Student: On the target, a DUF1320 domain-containing protein, a tyrosine lies against the second helix of our minibinder. Here are the sequences.

Target: MAEGLFITRKDLVKFTSVNGSVDSDKFLQYIKISQDIHIRNYLGTDLFNKIQDDIEAGTLAGDYLTLVTDYIKPMVIHWAMVEYLPFAAYTIANKGVFKHGSENASNVDKEEVDFLIEKERNIAQYYTDRFIDYMSFNASGKYPEYFSNSNDDVYPDKNANFEGWVL

Starting binder: QSELEEFLEAYEALLRFFERGYRIMEEKYGGSGDDDDKEDIEEVLFAVELLRAQVEEMKEEIEALQ

The predicted pose of the binder on its target:
Amino acid sequence: MAEGLFITRKDLVKFTSVNGSVDSDKFLQYIKISQDIHIRNYLGTDLFNKIQDDIEAGTLAGDYLTLVTDYIKPMVIHWAMVEYLPFAAYTIANKGVFKHGSENASNVDKEEVDFLIEKERNIAQYYTDRFIDYMSFNASGKYPEYFSNSNDDVYPDKNANFEGWVL
Amino acid sequence: QSELEEFLEAYEALLRFFERGYRIMEEKYGGSGDDDDKEDIEEVLFAVELLRAQVEEMKEEIEALQ
Repeated sequence: MAEGLFITRKDLVKFTSVNGSVDSDKFLQYIKISQDIHIRNYLGTDLFNKIQDDIEAGTLAGDYLTLVTDYIKPMVIHWAMVEYLPFAAYTIANKGVFKHGSENASNVDKEEVDFLIEKERNIAQYYTDRFIDYMSFNASGKYPEYFSNSNDDVYPDKNANFEGWVL
Repeated sequence: QSELEEFLEAYEALLRFFERGYRIMEEKYGGSGDDDDKEDIEEVLFAVELLRAQVEEMKEEIEALQ
């Protein structure tokens, strides 16, 4: 699909249950937003670029394949849902379904929807915390690019192994 | 895990919201022949299908912990 994405077409079909009747390509824009806004901040630019380069070259393997498959892909999907779901909800609202006289539009509680969309943020954070926990145990031995500070933020909590999070 | 069960409840509530929105939009605009209406209905249907998949994935994840 689009160059530089961590999610394959196969992944997209699995996560969306798309059977060819729905245009999943529109969701790929939200995948890119998820990666550029959220995932880059948690990985740091050097690790992010390393993974992108390996995917584009077809050389993603070993510990980096494990990291992408088991920890990064769920983060990407769920942060993409955080970005997407509000727009889909507003499509319902903007259609005017809720505003014409005796129509059922008034039966949709906007505040309830906003609350539920914020729950998706909690889910995205759950998978993010799984990544952070995995990195706290594994990054020093497996992912040197995570500690590299060439041009960008590294995730700031490098001391998670003993100063409030260990044991 | 109770945390995953809370997430499933959230996804089920989101799914109910989008399914209701989809049904209302189909009833009001499904026969209009307007390309913008079709596009909006398809957008909401995609959200419904996405949430159905997430409900099923979460149920599987919870079951795997047993």

Tutor: That is the target's Tyr84. Every structure and outcome here is computed, with no measured affinity behind it. We compare each variant with the baseline, the best binder so far.

Student: What happens when the binder has arginine in place of Met25, histidine in place of Phe46 and glutamate in place of Ala47?

Tutor: A large predicted loss. Originally, Met25 touches target Ile92 and Lys95, Phe46 meets target Phe27 and Tyr84, and Ala47 also rests on Tyr84. Polar replacements may suit these greasy surfaces poorly, but the variant has no reliable pose to inspect.

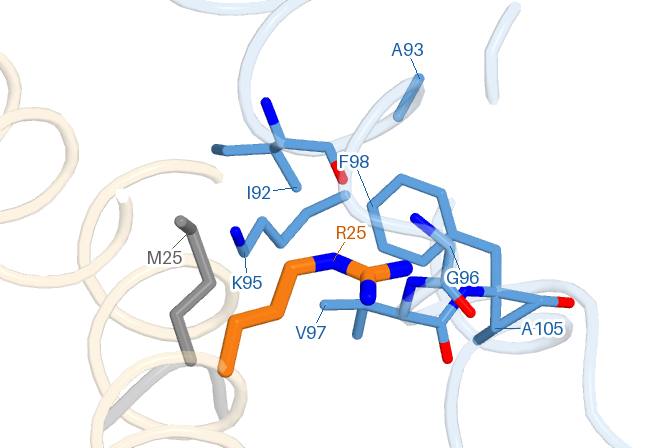
Arginine in place of Met25, overlaid on the baseline pose near Ile92 and Lys95, with the old side chain gray, the new orange and target residues blue. Each close-up shows one of several predicted models, with close polar atoms joined by dashes; the description keeps to bonds found in a majority of the models.

Student: And serine in place of Asp40, with arginine in place of Leu51?

Tutor: It comes out far behind in the prediction, again without a trustworthy pose. Serine cannot keep Asp40's salt bridge to target Lys95, and arginine brings charge where Leu51 meets target Leu85. Either could be responsible.

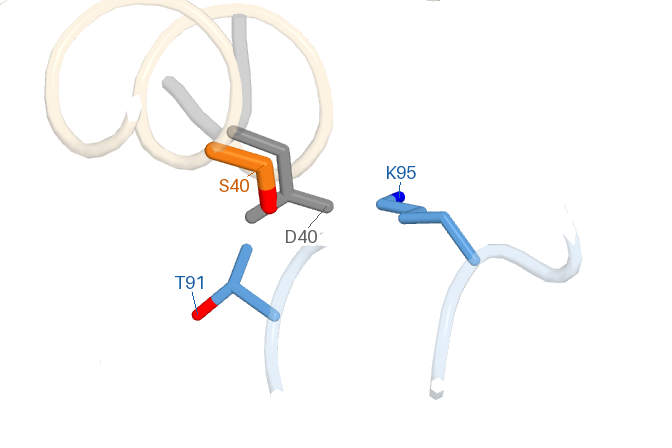
Serine in place of Asp40, near target Thr91 and Lys95.

Student: What about alanine in place of Leu14, glutamate in place of Phe46 and threonine in place of Gln54?

Tutor: The predicted effect is negative. Ala14 and Thr54 keep their target partners, Leu116 and Met81, but Glu46 loses target Thr16, Phe27 and Tyr84. That missing aromatic packing is a plausible cause.

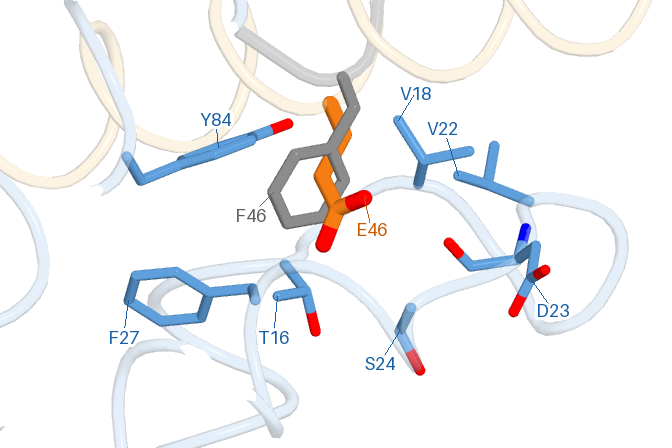
Glutamate in place of Phe46, near target Thr16, Phe27 and Tyr84.

Student: Suppose we put histidine in place of Phe7 and leucine in place of Phe17.

Tutor: The prediction is about level. His7 keeps the same target neighbors, including Ile123 and Tyr126. Leu17 leaves target Ala89 and Ile92 but holds Val108 and Val113, so neither position seems to require phenylalanine.

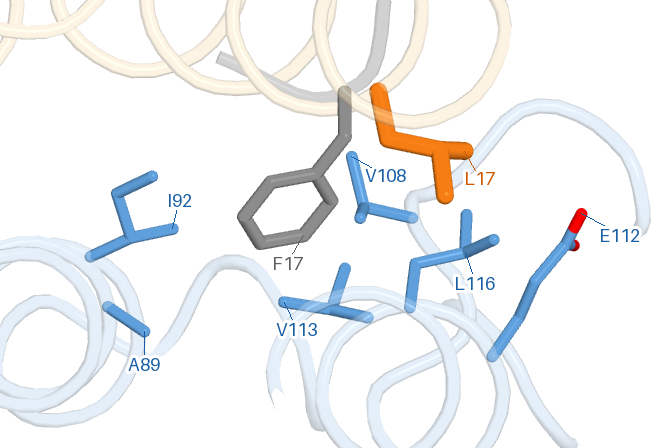
Leucine in place of Phe17, near target Ile92, Val108 and Val113.

Student: How about glutamate in place of Tyr29, threonine in place of Leu50 and valine in place of Ala53?

Tutor: They are predicted to diminish binding. Position 29 trades a hydrogen bond with the target's Lys95 backbone for one with His100. Thr50 loses target Phe27 and Tyr84, perhaps being too short, while Val53 keeps alanine's partners.

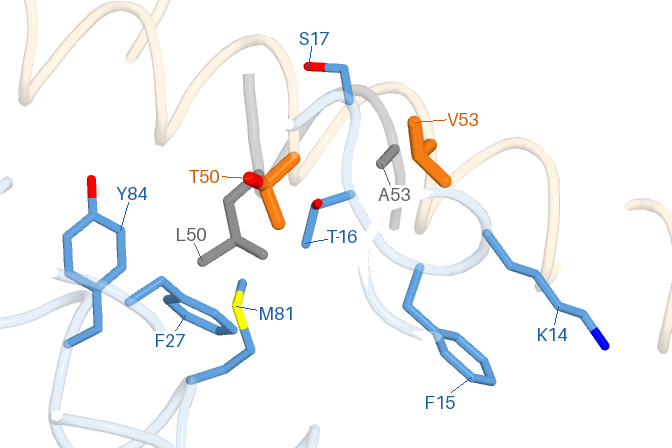
Threonine in place of Leu50 and valine in place of Ala53, near target Phe15, Thr16 and Phe27.

Student: And tyrosine in place of Glu39, with phenylalanine in place of Leu51?

Tutor: Predicted binding hardly moves. Position 39 has little contact either way. Phe51 keeps target Leu85 and adds Met81, although binder Leu50 slips off target Phe27. A larger hydrophobic group apparently fits without helping.

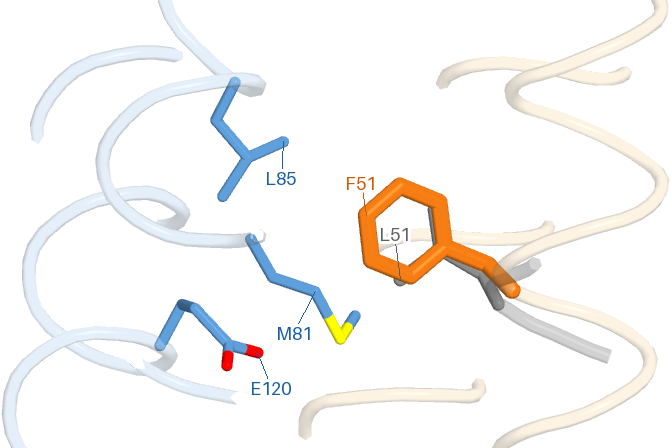
Phenylalanine in place of Leu51, near target Met81 and Leu85.

Student: What of glycine in place of Ala13, serine in place of Glu42 and glycine in place of Ala53?

Tutor: There is no clear predicted change. The glycines only graze target Leu116 and Phe15, where the alanines sat, suggesting those methyl groups contribute little. Position 42 has no lasting contact before or after.

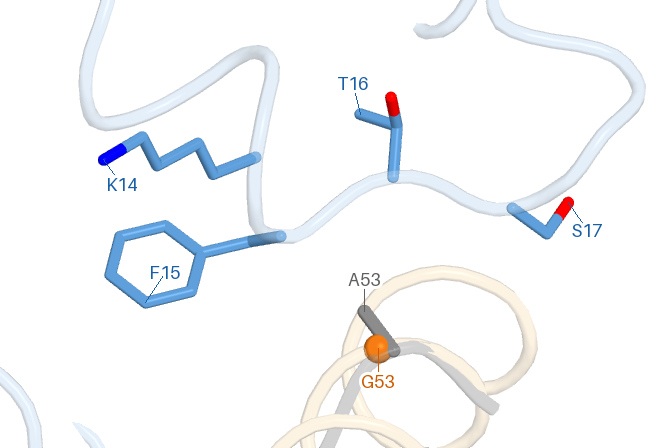
Glycine in place of Ala53, near target Phe15 and Thr16.

Student: Then glycine in place of Ala13, with threonine in place of Ala47?

Tutor: This variant comes out ahead in the prediction and becomes the baseline. Thr47 still rests on target Tyr84 and hydrogen-bonds to it, as alanine did through its backbone, while binder Gln54 gains a hydrogen bond to target His78. Gly13 again just brushes target Leu116. Threonine, small but offering a hydroxyl, is the likelier contributor, though it is never tested alone.

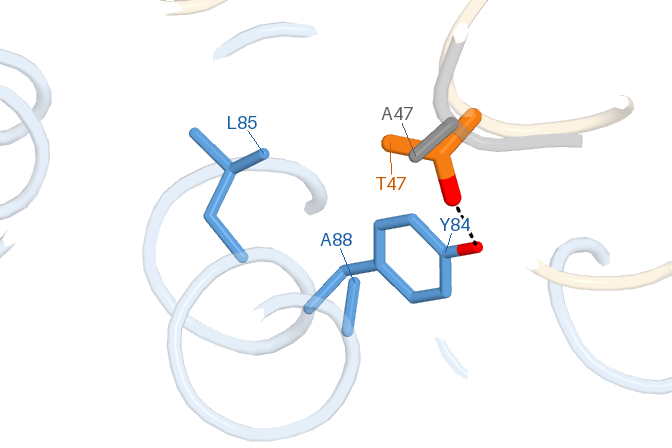
Threonine in place of Ala47, near target Tyr84, Leu85 and Ala88.

Student: What does aspartate in place of Glu6 do, with proline in place of Val44?

Tutor: The predicted effect is strongly negative. Position 6 is peripheral. Pro44 still touches target Ile92, but binder Met25 loses that residue and binder Ile24 loses target Val97. Proline lacks the backbone hydrogen a helix needs, so it may distort the second helix.

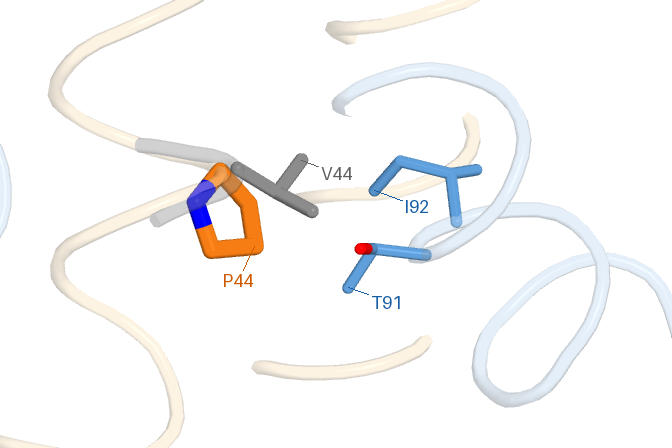
Proline in place of Val44, near target Thr91 and Ile92.

Student: And glutamate in place of both Tyr11 and Phe46?

Tutor: That gives a predicted loss. Tyr11 hydrogen-bonds to target His78 and Glu120, whereas Glu11 loses both bonds and puts its negative charge near Glu120. Glu46 bonds to the target's Ser24 backbone but gives up Phe27. Both mutations could hurt.

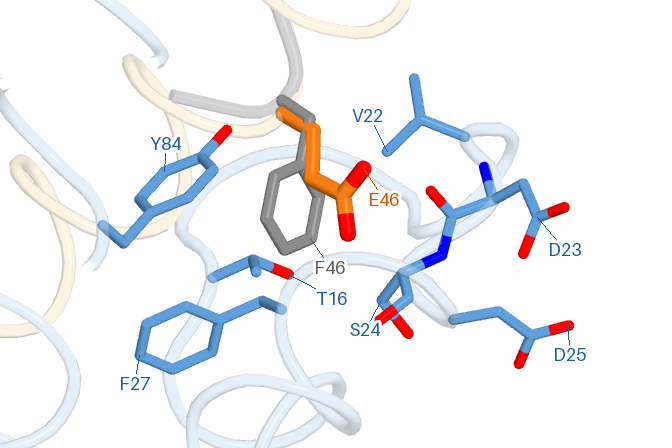
Glutamate in place of Phe46, near target Val22, Ser24 and Phe27.

Student: What about tryptophan in place of Tyr11, leucine in place of Glu43 and asparagine in place of Phe46?

Tutor: This falls far behind in the prediction. Trp11 keeps the hydrogen bond to target Glu120 but not His78. Leu43 exchanges a hydrogen bond to target Thr91 for packing there and on Tyr84 and Phe87. Asn46 scarcely reaches the target, again leaving its Phe27 without this partner.

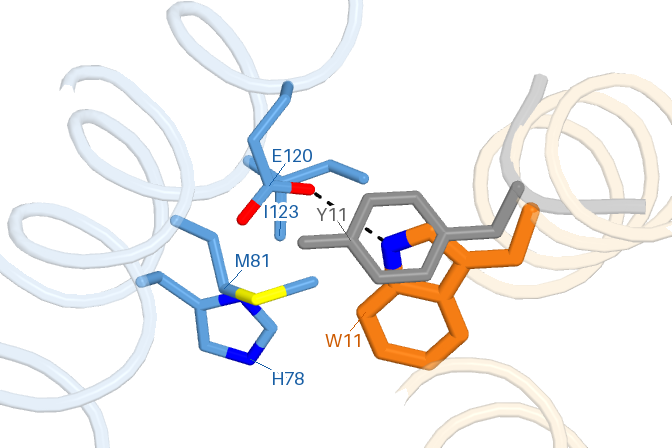
Tryptophan in place of Tyr11, near target His78, Glu120 and Ile123.

Student: Suppose we use asparagine in place of Phe7, lysine in place of Arg20 and serine in place of Glu42.

Tutor: They are predicted to boost binding, and this becomes the baseline. Unlike the unengaged arginine, Lys20 forms a salt bridge with target Asp109 and a hydrogen bond to the Asn104 backbone. Ser42 hydrogen-bonds to target Asp23, replacing a likely repulsion between acids. Asn7 retains only target Ile123. The new polar contacts may explain the gain, although Ser42 also appeared in an earlier neutral variant.

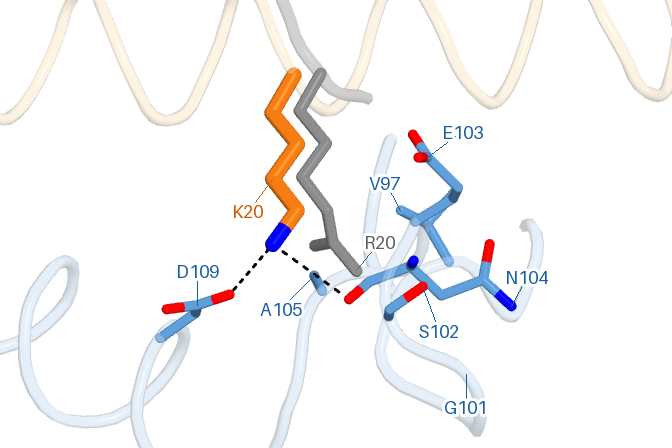
Lysine in place of Arg20, near target Asn104 and Asp109.

Student: How do isoleucine in place of Leu50, glutamate in place of Met58 and serine in place of Glu61 fare?

Tutor: The predicted loss is large. Ile50 keeps target Phe27, and Glu58 gains a hydrogen bond to target Tyr127. Ser61, however, loses glutamate's hydrogen bond to Tyr127 and its salt bridge with target Arg130, which may be the main cost.

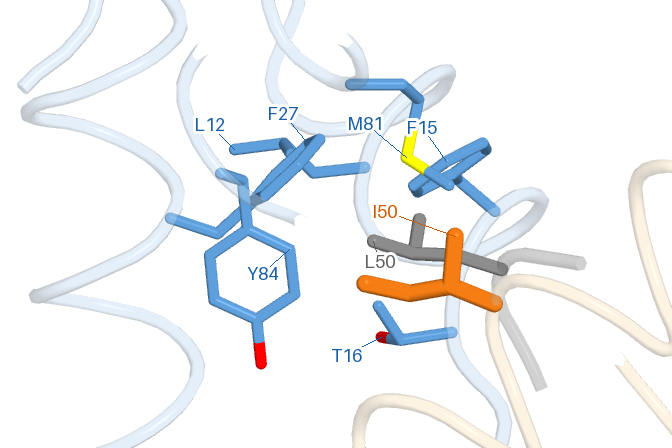
Isoleucine in place of Leu50, near target Phe27 and Met81.

Student: And glutamate in place of both Ile24 and Phe46, with phenylalanine in place of Leu50?

Tutor: Binding is predicted to diminish sharply. Phe50 adds target Ile77 and Met81, but Glu46 loses target Thr16 and Phe27. Glu24 sets a charge against the target's hydrophobic Val97, and binder Lys20 loses its salt bridge. The extra packing apparently cannot compensate.

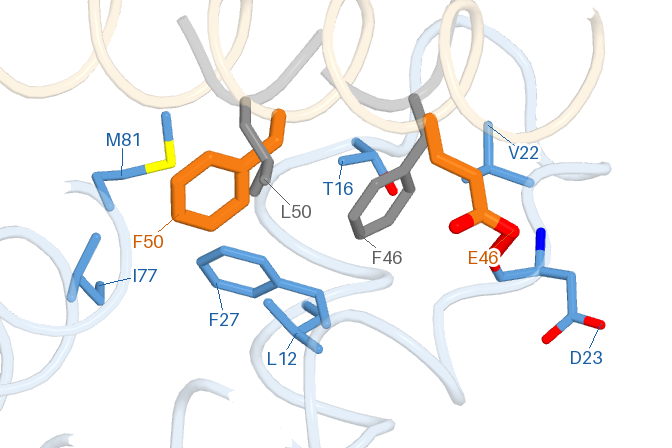
Glutamate in place of Phe46 and phenylalanine in place of Leu50, near target Phe27, Ile77 and Met81.

Student: What about glutamine in place of both Glu6 and Phe17?

Tutor: The prediction is essentially unchanged. Position 6 stays off the target. Gln17 leaves target Ile92 and Phe98 for Val108, Glu112 and a hydrogen bond to the Asp109 backbone. Binder Lys20 loses its salt bridge, so that pairing seems replaceable.

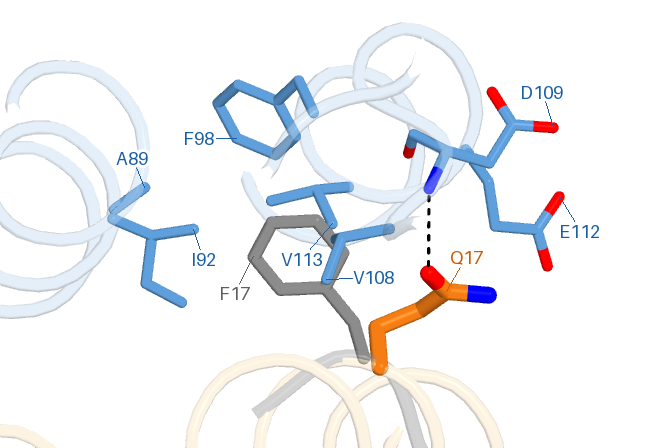
Glutamine in place of Phe17, near target Ile92, Val108 and Asp109.

Student: And glutamine in place of Glu6, valine in place of Ala53 and aspartate in place of Glu61?

Tutor: The predicted effect is about neutral. Gln6 remains unengaged, and Val53 moves from target Phe15 to Leu12 and Val13. Asp61 loses target Tyr127 but keeps the Arg130 salt bridge, suggesting that charge matters more than length here.

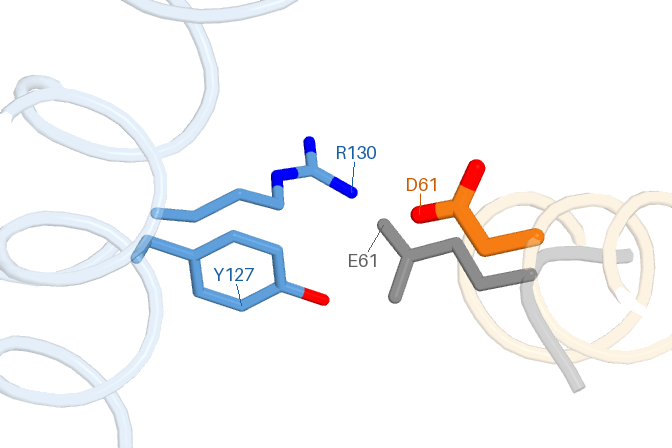
Aspartate in place of Glu61, near target Tyr127 and Arg130.

Student: Which design is best overall?

Tutor: The baseline carrying Asn7, Gly13, Lys20, Ser42 and Thr47. It comes out ahead of the start in the prediction, with a confidently modelled interface.

Final binder: QSELEENLEAYEGLLRFFEKGYRIMEEKYGGSGDDDDKEDISEVLFTVELLRAQVEEMKEEIEALQ

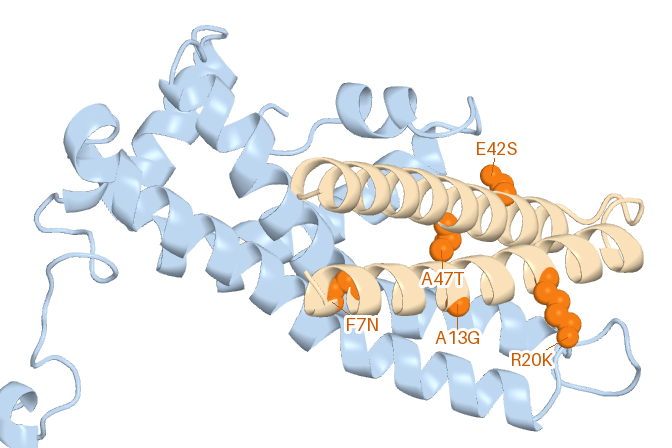
The final complex, with the target pale blue, the binder pale orange and side chains that differ from the start as orange spheres.

Student: So what does this target want?

Tutor: The predictions favor hydrophobic packing bordered by matched polar groups, though grouped mutations leave individual credit uncertain. On the binder's second helix, that means Phe46 and Leu50 against target Phe27, Thr47 at Tyr84, and a hydrophobic residue at 51. It also means acids at 40 and 61 for target Lys95 and Arg130, and serine at 42 beside Asp23.

On the first helix, they favor Tyr11 bonding to target His78 and Glu120, nonpolar Phe18, Ile24 and Met25 around target Ile92 and Val97, and lysine at 20 near Asp109. Binder positions 6, 7, 17, 39 and 53 look tolerant. They disfavor polar replacements for Phe46, charges on greasy surfaces, acid facing acid, and proline within the second helix.